Q: The target is a Tyr recombinase domain-containing protein from an Acidobacteriota bacterium, possibly a single domain of it.

Target sequence: MRIKYLKHNEIQRLLNVIDSRRDHLMLTLGYQLGLRAWEIISLQRRNFDLLPDKVICVVQRLKGSKETTDELLPDTSILVREYLAAMPVADEYLFKGNRLSSVPRTIKRNGHAYEVGAHLSYKAFWELFRKYCRIAGISTKQASPHSLKHSSAMAMLPYGIKMVQEHLGHVSGASSMVYLNVTDEELNAARHRAFAGAQ

Starting antibody Fv, with heavy (H:) and light (L:) chains each numbered sequentially: VH: QVQLQQSGAELARPGASVKLSCKASGYTSTDVLISWVKQRTGQGLEWIGENDHEYGVTYHNEKFRGKATLTADKSSSTAYVQLSSLTSEDSAVYFCARYDFEDETEYWGQGTLVTVSA VL: DVLMTQTPLSLPVSLGDQASISCRSSQSVRLSPDITLLEWYLQKPGQSPKLLIYKMSNRASGVPDRFSGSGSGTDFTLKISRVEAEDLGVYYCFQDYYHPYTFGGGTKLEIK

Modelled complex:
Amino acid sequence: MRIKYLKHNEIQRLLNVIDSRRDHLMLTLGYQLGLRAWEIISLQRRNFDLLPDKVICVVQRLKGSKETTDELLPDTSILVREYLAAMPVADEYLFKGNRLSSVPRTIKRNGHAYEVGAHLSYKAFWELFRKYCRIAGISTKQASPHSLKHSSAMAMLPYGIKMVQEHLGHVSGASSMVYLNVTDEELNAARHRAFAGAQ
Amino acid sequence: QVQLQQSGAELARPGASVKLSCKASGYTSTDVLISWVKQRTGQGLEWIGENDHEYGVTYHNEKFRGKATLTADKSSSTAYVQLSSLTSEDSAVYFCARYDFEDETEYWGQGTLVTVSA
Amino acid sequence: DVLMTQTPLSLPVSLGDQASISCRSSQSVRLSPDITLLEWYLQKPGQSPKLLIYKMSNRASGVPDRFSGSGSGTDFTLKISRVEAEDLGVYYCFQDYYHPYTFGGGTKLEIK
């Protein structure tokens, strides 16, 4: 079964309808870094290293994937710097809902540290994604929050499967093989291109 | 049809541990989020936490920190809650629930009664 | 934690009456102008809770149109236009905007 993903132009439509700085940055990072929904909502200040000329994002990945380290695109670096500068100094999570009156507490669960009551829930993220898809004219039967990671992988695929593997932090090449599925039509079209005598 | 089948009733002694299961069947969605809910006899509902089967990621309600541990086995479509260091306060019915984000439909297990007595 | 306060605790009715149940959250659960993460459940004796209303005003599949939900970011109302015997039980509001998710204390709808 083929994975569901959005083409680059569909991602641009999705990002263009977002009028919230928080939500725009959330989906931008998810797409550009190939992050899973849980990885996005768990992003904290300490994931970002603000160097004079660039921003580095370090993410502990889920599903047994290795940690990834990414130099952000120049425009994205500017967005992150501005976003972090506007956040209250005491806040660690980037993507928060309405603040509760108490200071959040950090807990550990399943080998991951979580800040209690401090970030958008997974359901909240899903509902935001659904909203923006509706506005952009993208069916959620075609796309889910998982599609950000898949769309990122598909954007990297022209540079080779090894590049996708490194981009997503996959330890096993088998994890990346889902992006290589082809239809009979695609296979036949490739045969015609490869073996046709007219070049 | 989606069904959530929970494990049978548990009778346990104080200080013991029990592991409850919730097996999902009849669906193909990859976006499966399982919640666990506690209800003591004659009392209201308390949310324990949630688990994403696909990613094995869990959020626990701080109230249940150290008491309840949520896990999942994706290959069997089964979610678990382990209750440790049982006391009489842990005697309750424990429900699992699944929300299908694509269809906006919610399914509940039948509940598992846990009784803690000396 | 977000405190969810329901009123009344008990609501005696006659069959055919209109019923109205209130829920107040201690914090706004409005995610955006058009999305409020507030749900209503009905639980009958010996049964699992059943989702009635999600995102404040949307009826879940199979829920009769006599049920309706409304509200603001902190004040919510469930209405039943004509109570039927199958509507009796305990109603809970629930917010899933903030971790931990929280239920209201419940409202028992019962016959006078």
């Amino acid at each position: 079964m083929r994975i569901k993903y959005l083409k680059h132009n569909e991602i641009q439509r999705l990002l263009n309808v977002i009028d919230s700085r928080r939500d725009h940055l959330m989906l931008t990072l998810g797409y550009q870094l190939g992050l899973r929904a849980w990885e996005i909502i768990s992003l904290q200040r300490r994931n970002f290293d603000l160097l004079p000329d660039k921003v580095i994002c370090v993410v502990q990945r889920l599903k047994g994937s290795k940690e990834t380290t990414d130099e952000l695109l120049p425009d994205t670096s500017i967005l992150v710097r501005e976003y972090l500068a506007a956040m209250p100094v005491a806040d660690e999570y980037l993507f928060k809902g309405n603040r509760l009156s108490s200071v959040p507490r950090t807990i550990k669960r399943n080998g991951h540290a979580y800040e209690v009551g401090a970030h958008l829930s997974y359901k909240a993220f899903w509902e935001l994604f659904r909203k923006y898809c509706r506005i952009a004219g993208i069916s959620t039967k075609q796309a889910s929050p998982h599609s950000l990671k898949h769309s990122s992988a598909m954007a990297m695929l022209p540079y080779g499967i090894k590049m996708v593997q490194e981009h997503l932090g996959h330890v096993s090449g088998a994890s990346s093989m889902v992006y290589l599925n082809v239809t009979d039509e695609e296979l036949n079209a490739a045969r015609h291109r490869a073996f046709a005598g007219a070049q | 049809q989606v069904q959530l089948q929970q494990s049978g009733a548990e009778l346990a002694r104080p200080g013991a541990s029990v592991k409850l299961s919730c097996k999902a069947s009849g669906y193909t969605s990859t976006d499966v989020l399982i919640s666990w809910v506690k209800q003591r006899t004659g009392q209201g509902l308390e949310w324990i936490g949630e688990n994403d089967h696909e990613y094995g990621v869990t959020y626990h309600n701080e109230k249940f920190r150290g008491k309840a541990t949520l896990t999942a086995d994706k290959s069997s479509s089964t979610a678990y809650v382990q209750l440790s260091s049982l006391t009489s306060e842990d005697s309750a019915v424990y429900f699992c629930a699944r929300y299908d984000f694509e269809d906006e439909t919610e399914y509940w297990g039948q509940g598992t009664l846990v009784t803690v007595s000396a | 934690d977000v405190l969810m306060t329901q009123t009344p605790l008990s609501l005696p009715v006659s069959l055919g009456d209109q019923a109205s149940i209130s829920c107040r959250s201690s914090q706004s659960v409005r995610l955006s102008p058009d999305i409020t993460l507030l749900e209503w459940y009905l639980q009958k004796p010996g049964q699992s809770p059943k989702l009635l209303i999600y995102k404040m005003s949307n009826r879940a599949s199979g829920v009769p149109d006599r049920f309706s939900g409304s509200g603001s970011g902190t004040d919510f109302t469930l209405k039943i236009s004509r109570v039927e015997a199958e509507d009796l039980g305990v109603y809970y509001c629930f917010q899933d905007y903030y971790h931990p998710y929280t239920f209201g204390g419940g409202t028992k709808l019962e016959i006078k």

A: The structures and their effects on binding are all computed, and none has been tested experimentally.

Q: Would a variant with asparagine in place of H:Thr30 bind the target more weakly than the starting design, or more strongly?

A: Probably neither; they are predicted to be roughly equal. This CDR-H1 threonine only grazes target His146, and asparagine makes no steady contact, so little seems to be at stake. The starting design remains the working design.

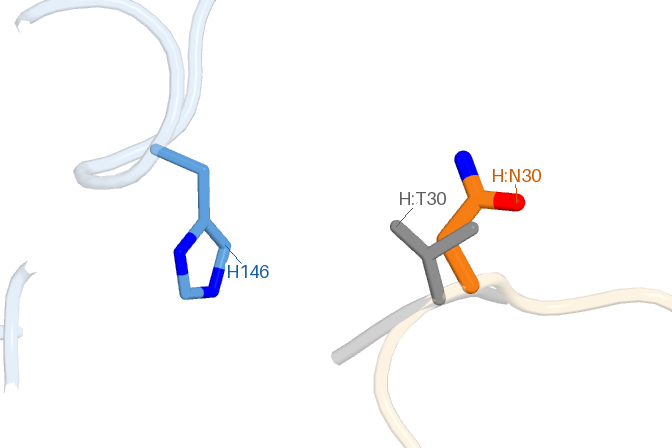
Asparagine (orange) in place of H:Thr30 (gray), with target His146 (blue). Each close-up shows one of several predicted models, with close polar atoms joined by dashes; only those that persist from model to model count as bonds in the text.

Q: Predict how leucine in place of L:Arg30 affects complex formation.

A: It is predicted to be favoured, and the mutation is kept. Arginine at this CDR-L1 position only brushes target Asn98, whereas leucine hydrogen-bonds to it through the backbone. The pose shifts, L:Ser32 gains a hydrogen bond to target Lys131, and H:Arg65 and H:Lys74 no longer sit near positive target residues. The benefit may come from this repositioning more than from leucine's side chain.

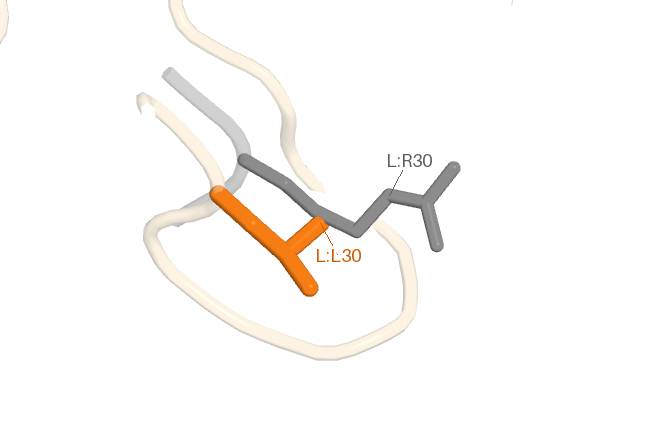
Leucine in place of L:Arg30, with no target residue near enough to draw.

Q: Is a variant with valine in place of H:Asp52 worse at binding than the working design?

A: No, it is predicted to be better, and it becomes the working design. The CDR-H2 aspartate touches and hydrogen-bonds to target Trp38; valine rests against Tyr122 instead. The pose shifts again, settling H:Asp31 against target Tyr122 and Trp126, with a new hydrogen bond to Tyr122. A small nonpolar group plausibly suits this aromatic patch better than a charge.

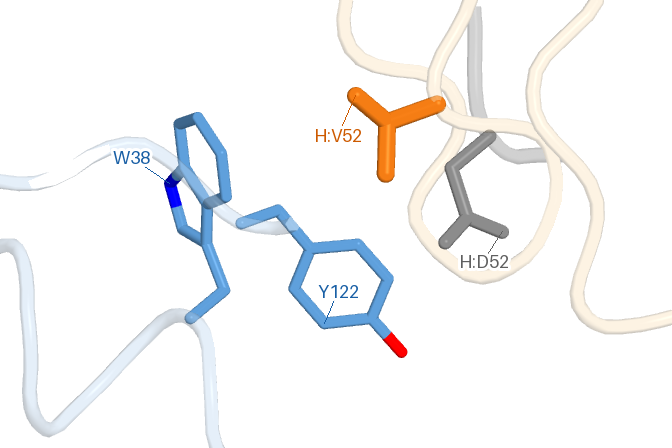
Valine in place of H:Asp52, with target Trp38 and Tyr122.

Q: Would isoleucine in place of H:Asp31 weaken or strengthen binding?

A: Weaken it greatly, the predictions say, so aspartate stays. From CDR-H1, it hydrogen-bonds to target Tyr122, Trp126 and His146. Isoleucine's side chain cannot form such bonds and merely leans on His146. H:Tyr55 gains a hydrogen bond to that histidine, apparently too little to compensate.

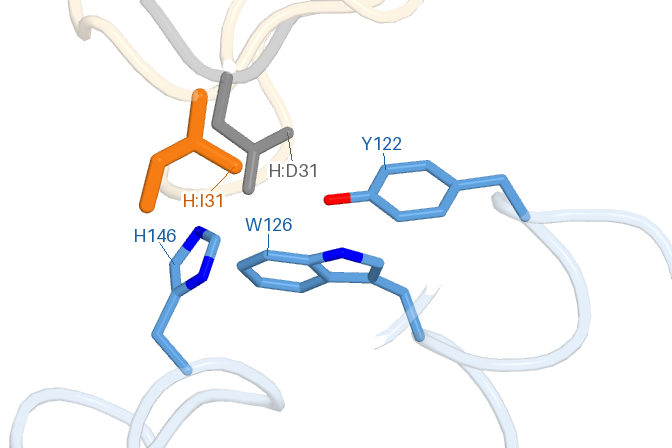
Isoleucine in place of H:Asp31, with target Tyr122, Trp126 and His146.

Q: What does asparagine in place of H:Asp31 do to complex formation?

A: It is predicted to be strongly disfavoured, and aspartate stays again. Asparagine is polar and similar in size, yet it loses the same hydrogen bonds and retains only contact with target Trp126. Together with isoleucine, this suggests that the site needs the carboxylate, whose oxygens can both accept hydrogen bonds.

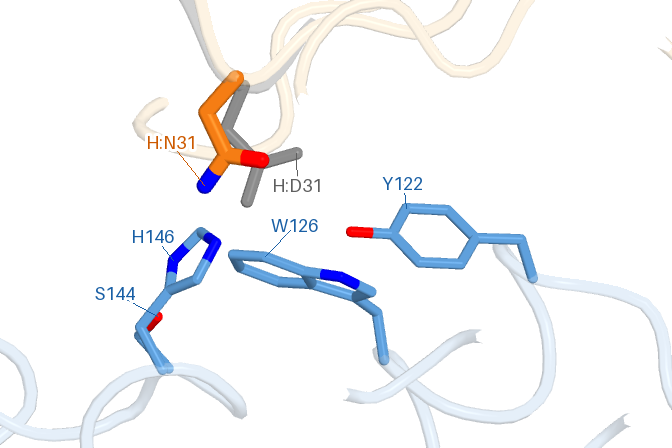
Asparagine in place of H:Asp31, with target Tyr122, Trp126, Ser144 and His146.

Q: Is binding worse with proline in place of H:Tyr55?

A: Yes, far worse in the prediction, so tyrosine is retained. This CDR-H2 ring lies against target Arg36, Trp38, Leu62, Lys63 and Tyr122. Proline gives up Trp38 and Tyr122, and H:Asp31 also loses its close fit to Tyr122. Proline is probably too small to span the surface, and its rigidity may disturb the loop.

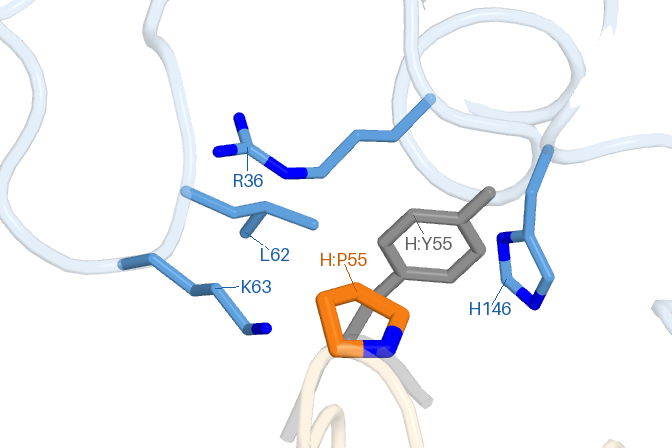
Proline in place of H:Tyr55, with the old binder laid onto the new pose and target Arg36, Leu62, Lys63 and His146 drawn.

Q: Would glycine in place of L:Ser32 bind more weakly or more strongly?

A: More weakly, by the prediction, and it is not kept. Serine hydrogen-bonds to target Lys131, while glycine has no side chain and hardly reaches Leu128. Nearby L:Asp34 also stops nestling against Lys131. CDR-L1 seems to benefit from a polar partner for the lysine here.

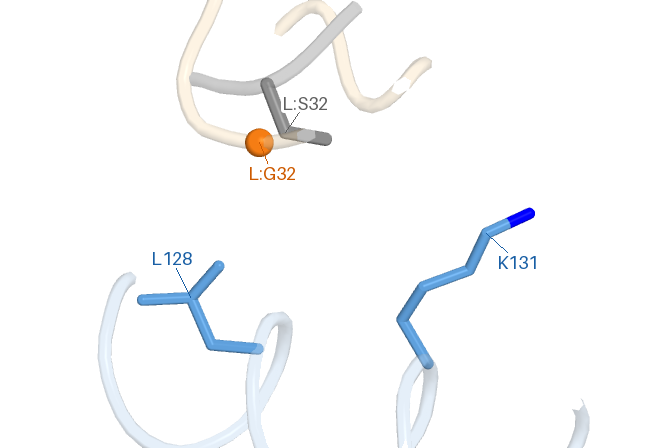
Glycine in place of L:Ser32, with target Leu128 and Lys131.

Q: Predict the effect of aspartate in place of L:Ser32.

A: Complex formation is predicted to be favoured, and this becomes the working design. The hydrogen bond to target Lys131 turns into a salt bridge, and both the aspartate and L:Ile35 now touch target Leu128. Those gains appear to outweigh the nearby negative charge of target Asp23. Glycine, serine and aspartate thus rank in order of how well they engage the lysine.

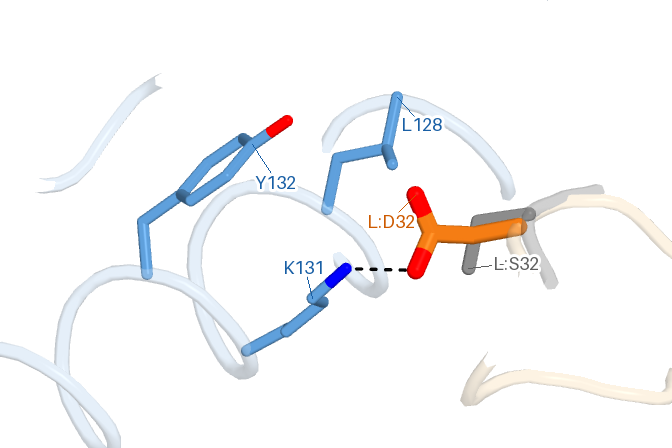
Aspartate in place of L:Ser32, with target Leu128, Lys131 and Tyr132.

Q: Does proline in place of H:Tyr59 make binding worse?

A: No, the two are predicted to be comparable, and the working design keeps tyrosine. This CDR-H2 position trades contact with target Trp38 for contact with Val116. One nonpolar contact may simply substitute for the other.

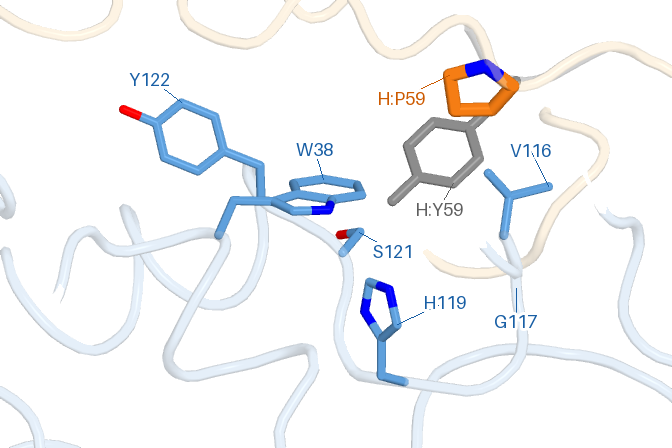
Proline in place of H:Tyr59, with target Trp38, Val116, Gly117, His119, Ser121 and Tyr122.

Q: Would arginine in place of L:Ile35 give weaker binding, or stronger?

A: Much weaker predicted binding, so isoleucine stays. In CDR-L1, it lies across target Glu127, Leu128 and Lys131. Arginine loses Glu127 and brings a positive charge near target Arg22. The pose shifts, costing H:Asp31 its hydrogen bond to target Trp126 and H:Tyr55 its bond to the backbone of target Ala37. Charge repulsion and extra length are plausible causes.

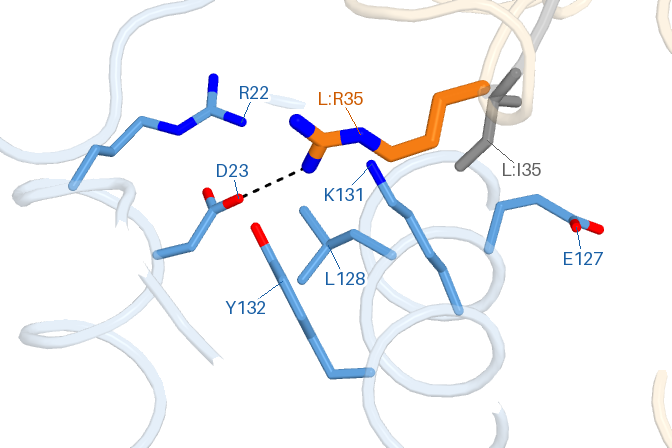
Arginine in place of L:Ile35, with target Arg22, Asp23, Glu127, Leu128, Lys131 and Tyr132.

Q: How does leucine in place of L:Tyr98 affect complex formation?

A: It is predicted to leave it about unchanged, and is not carried forward. The CDR-L3 tyrosine rests on target Asn98, Arg99 and Leu100, a loop that leucine only skims. L:Tyr97 gains a hydrogen bond to the backbone of target Asn98, which may offset the loss.

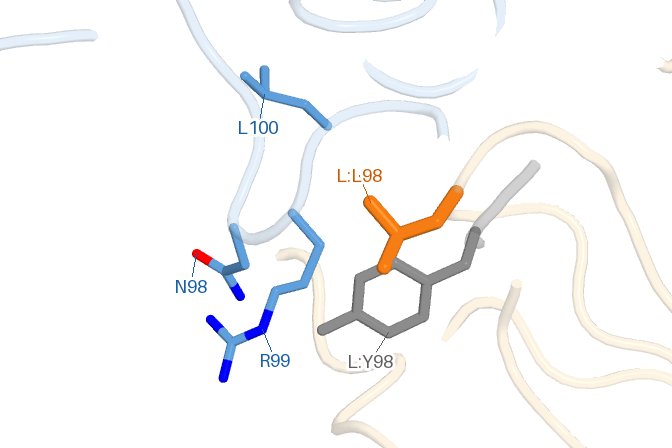
Leucine in place of L:Tyr98, with target Asn98, Arg99 and Leu100.

Q: Is a variant with valine in place of H:Phe101 a worse binder?

A: Yes, it is predicted to be worse, and it is set aside. This CDR-H3 phenylalanine fits against target Tyr122, Lys123 and Trp126. Valine keeps the backbone hydrogen bond to target Arg130 but loses Lys123, and H:Asp31 loses its bond to Trp126. Valine is probably too short to fill the space.

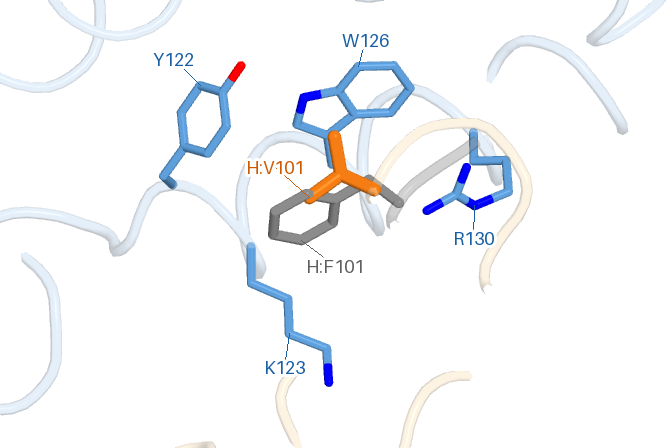
Valine in place of H:Phe101, with target Tyr122, Lys123, Trp126 and Arg130.

Q: Would asparagine in place of L:Ile35, together with serine in place of L:Tyr97, bind more weakly or more strongly?

A: More weakly, according to the prediction, so neither is kept. Asparagine loses target Leu128 and scarcely meets Glu127 and Lys131, while L:Asp34 loses its salt bridge to Lys131. In CDR-L3, serine gives up tyrosine's contact and hydrogen bond with target Asn98. Either mutation could be responsible, or both.

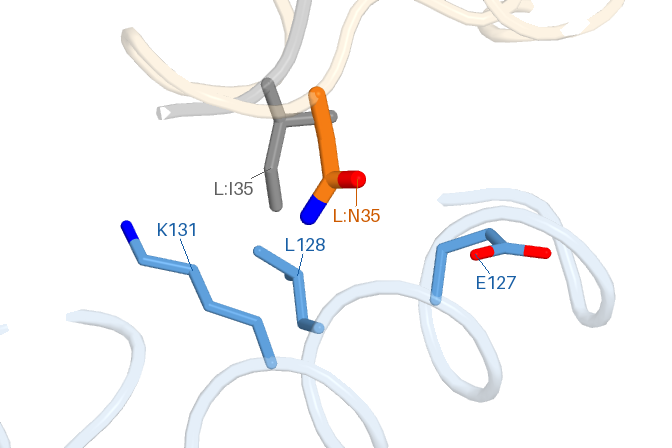
Asparagine in place of L:Ile35, with target Glu127, Leu128 and Lys131.

Q: Predict the effect of leucine in place of H:Phe101, together with proline in place of H:Glu102.

A: Complex formation is predicted to be favoured, and both join the working design. Leucine preserves phenylalanine's contacts, including the one with target Lys123 that valine misses. Proline touches target Trp126, as glutamate does, and adds a backbone hydrogen bond to Arg130. It may hold CDR-H3 in a suitable shape, but the pair does not reveal which mutation earns the gain.

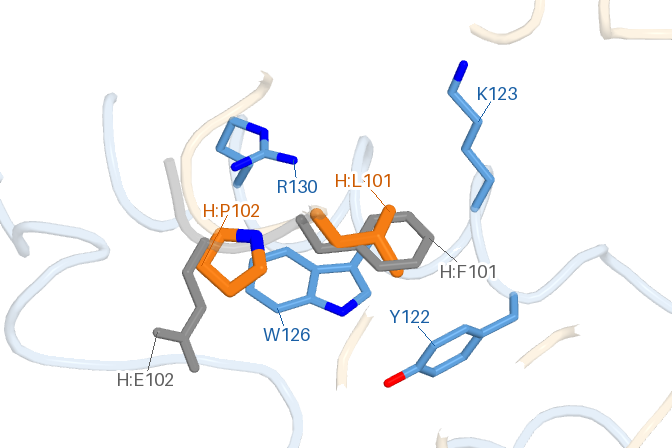
Leucine in place of H:Phe101 and proline in place of H:Glu102, with target Tyr122, Lys123, Trp126 and Arg130.

Q: Is binding worse with serine in place of L:Asp96?

A: No, it is predicted to be comparable, and aspartate stays. The salt bridge from this CDR-L3 position to target Lys123 becomes a hydrogen bond. A neutral polar partner seems sufficient, perhaps because a charged group also costs more to strip of water.

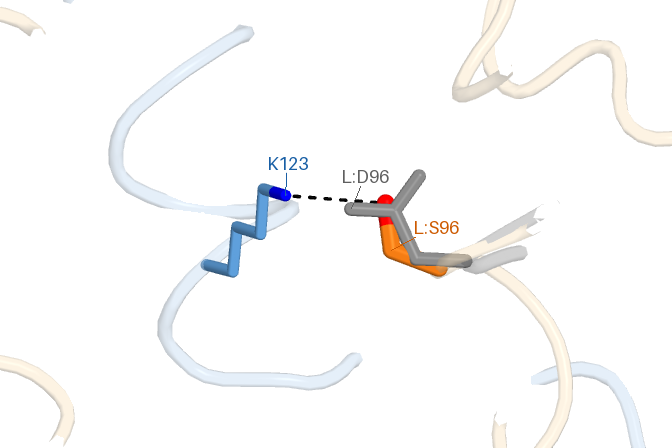
Serine in place of L:Asp96, with target Lys123.

Q: Would aspartate in place of H:Pro102 weaken or strengthen binding?

A: It is expected to weaken it, so proline stays. Aspartate still touches target Trp126 but lacks the backbone hydrogen bond to Arg130, as the original glutamate does. H:Asp31 also loses its bonds to target Tyr122 and Trp126. This supports a role for proline in shaping the loop.

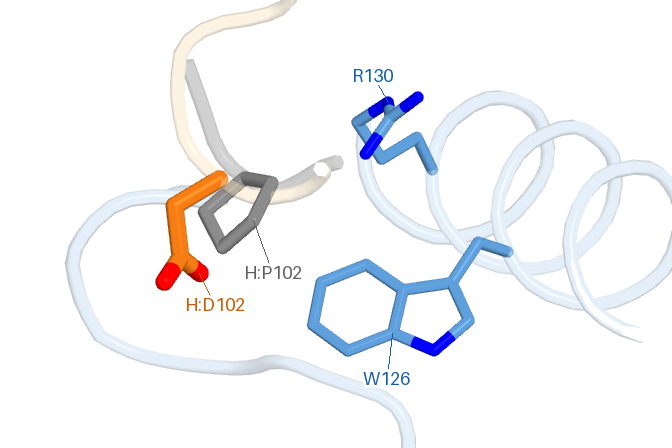
Aspartate in place of H:Pro102, with target Trp126 and Arg130.

Q: Which design is best overall?

A: The one combining H:Val52, H:Leu101, H:Pro102, L:Leu30 and L:Asp32. It is predicted to bind far better than the starting design, with a confidently modelled interface.

Final sequence: VH: QVQLQQSGAELARPGASVKLSCKASGYTSTDVLISWVKQRTGQGLEWIGENVHEYGVTYHNEKFRGKATLTADKSSSTAYVQLSSLTSEDSAVYFCARYDLPDETEYWGQGTLVTVSA VL: DVLMTQTPLSLPVSLGDQASISCRSSQSVLLDPDITLLEWYLQKPGQSPKLLIYKMSNRASGVPDRFSGSGSGTDFTLKISRVEAEDLGVYYCFQDYYHPYTFGGGTKLEIK

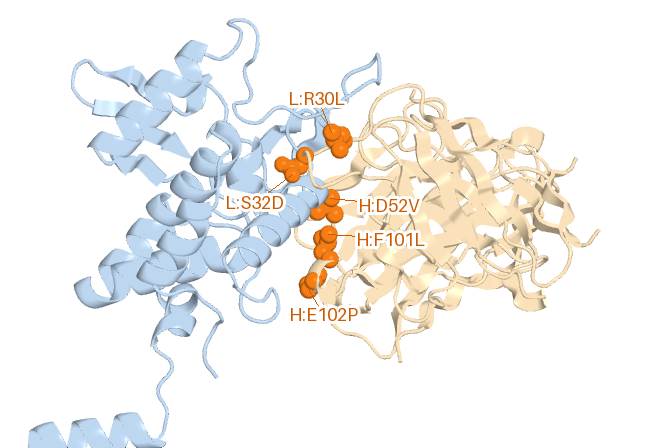
The final complex, with the target pale blue, the binder pale orange and side chains that differ from the start as orange spheres.

Q: What does this target want from a binder?

A: The predictions favour close engagement of the aromatic patch around target Tyr122 and Trp126. That means aspartate at H:31 for hydrogen bonds, a small nonpolar residue at H:52, and tyrosine at H:55 spanning target Trp38 and Tyr122. In CDR-H3, they favour a hydrophobic side chain at H:101 long enough to reach target Lys123, followed by proline.

On the light chain, they favour aspartate at L:32, joining L:Asp34 at target Lys131, hydrophobic isoleucine at L:35 against Leu128, and leucine over arginine at L:30. H:30, H:59, L:96 and L:98 tolerate the substitutions tried.

They argue against removing the H:31 carboxylate, putting proline at H:55, shortening H:101 to valine, or placing aspartate at H:102, glycine at L:32 or arginine at L:35.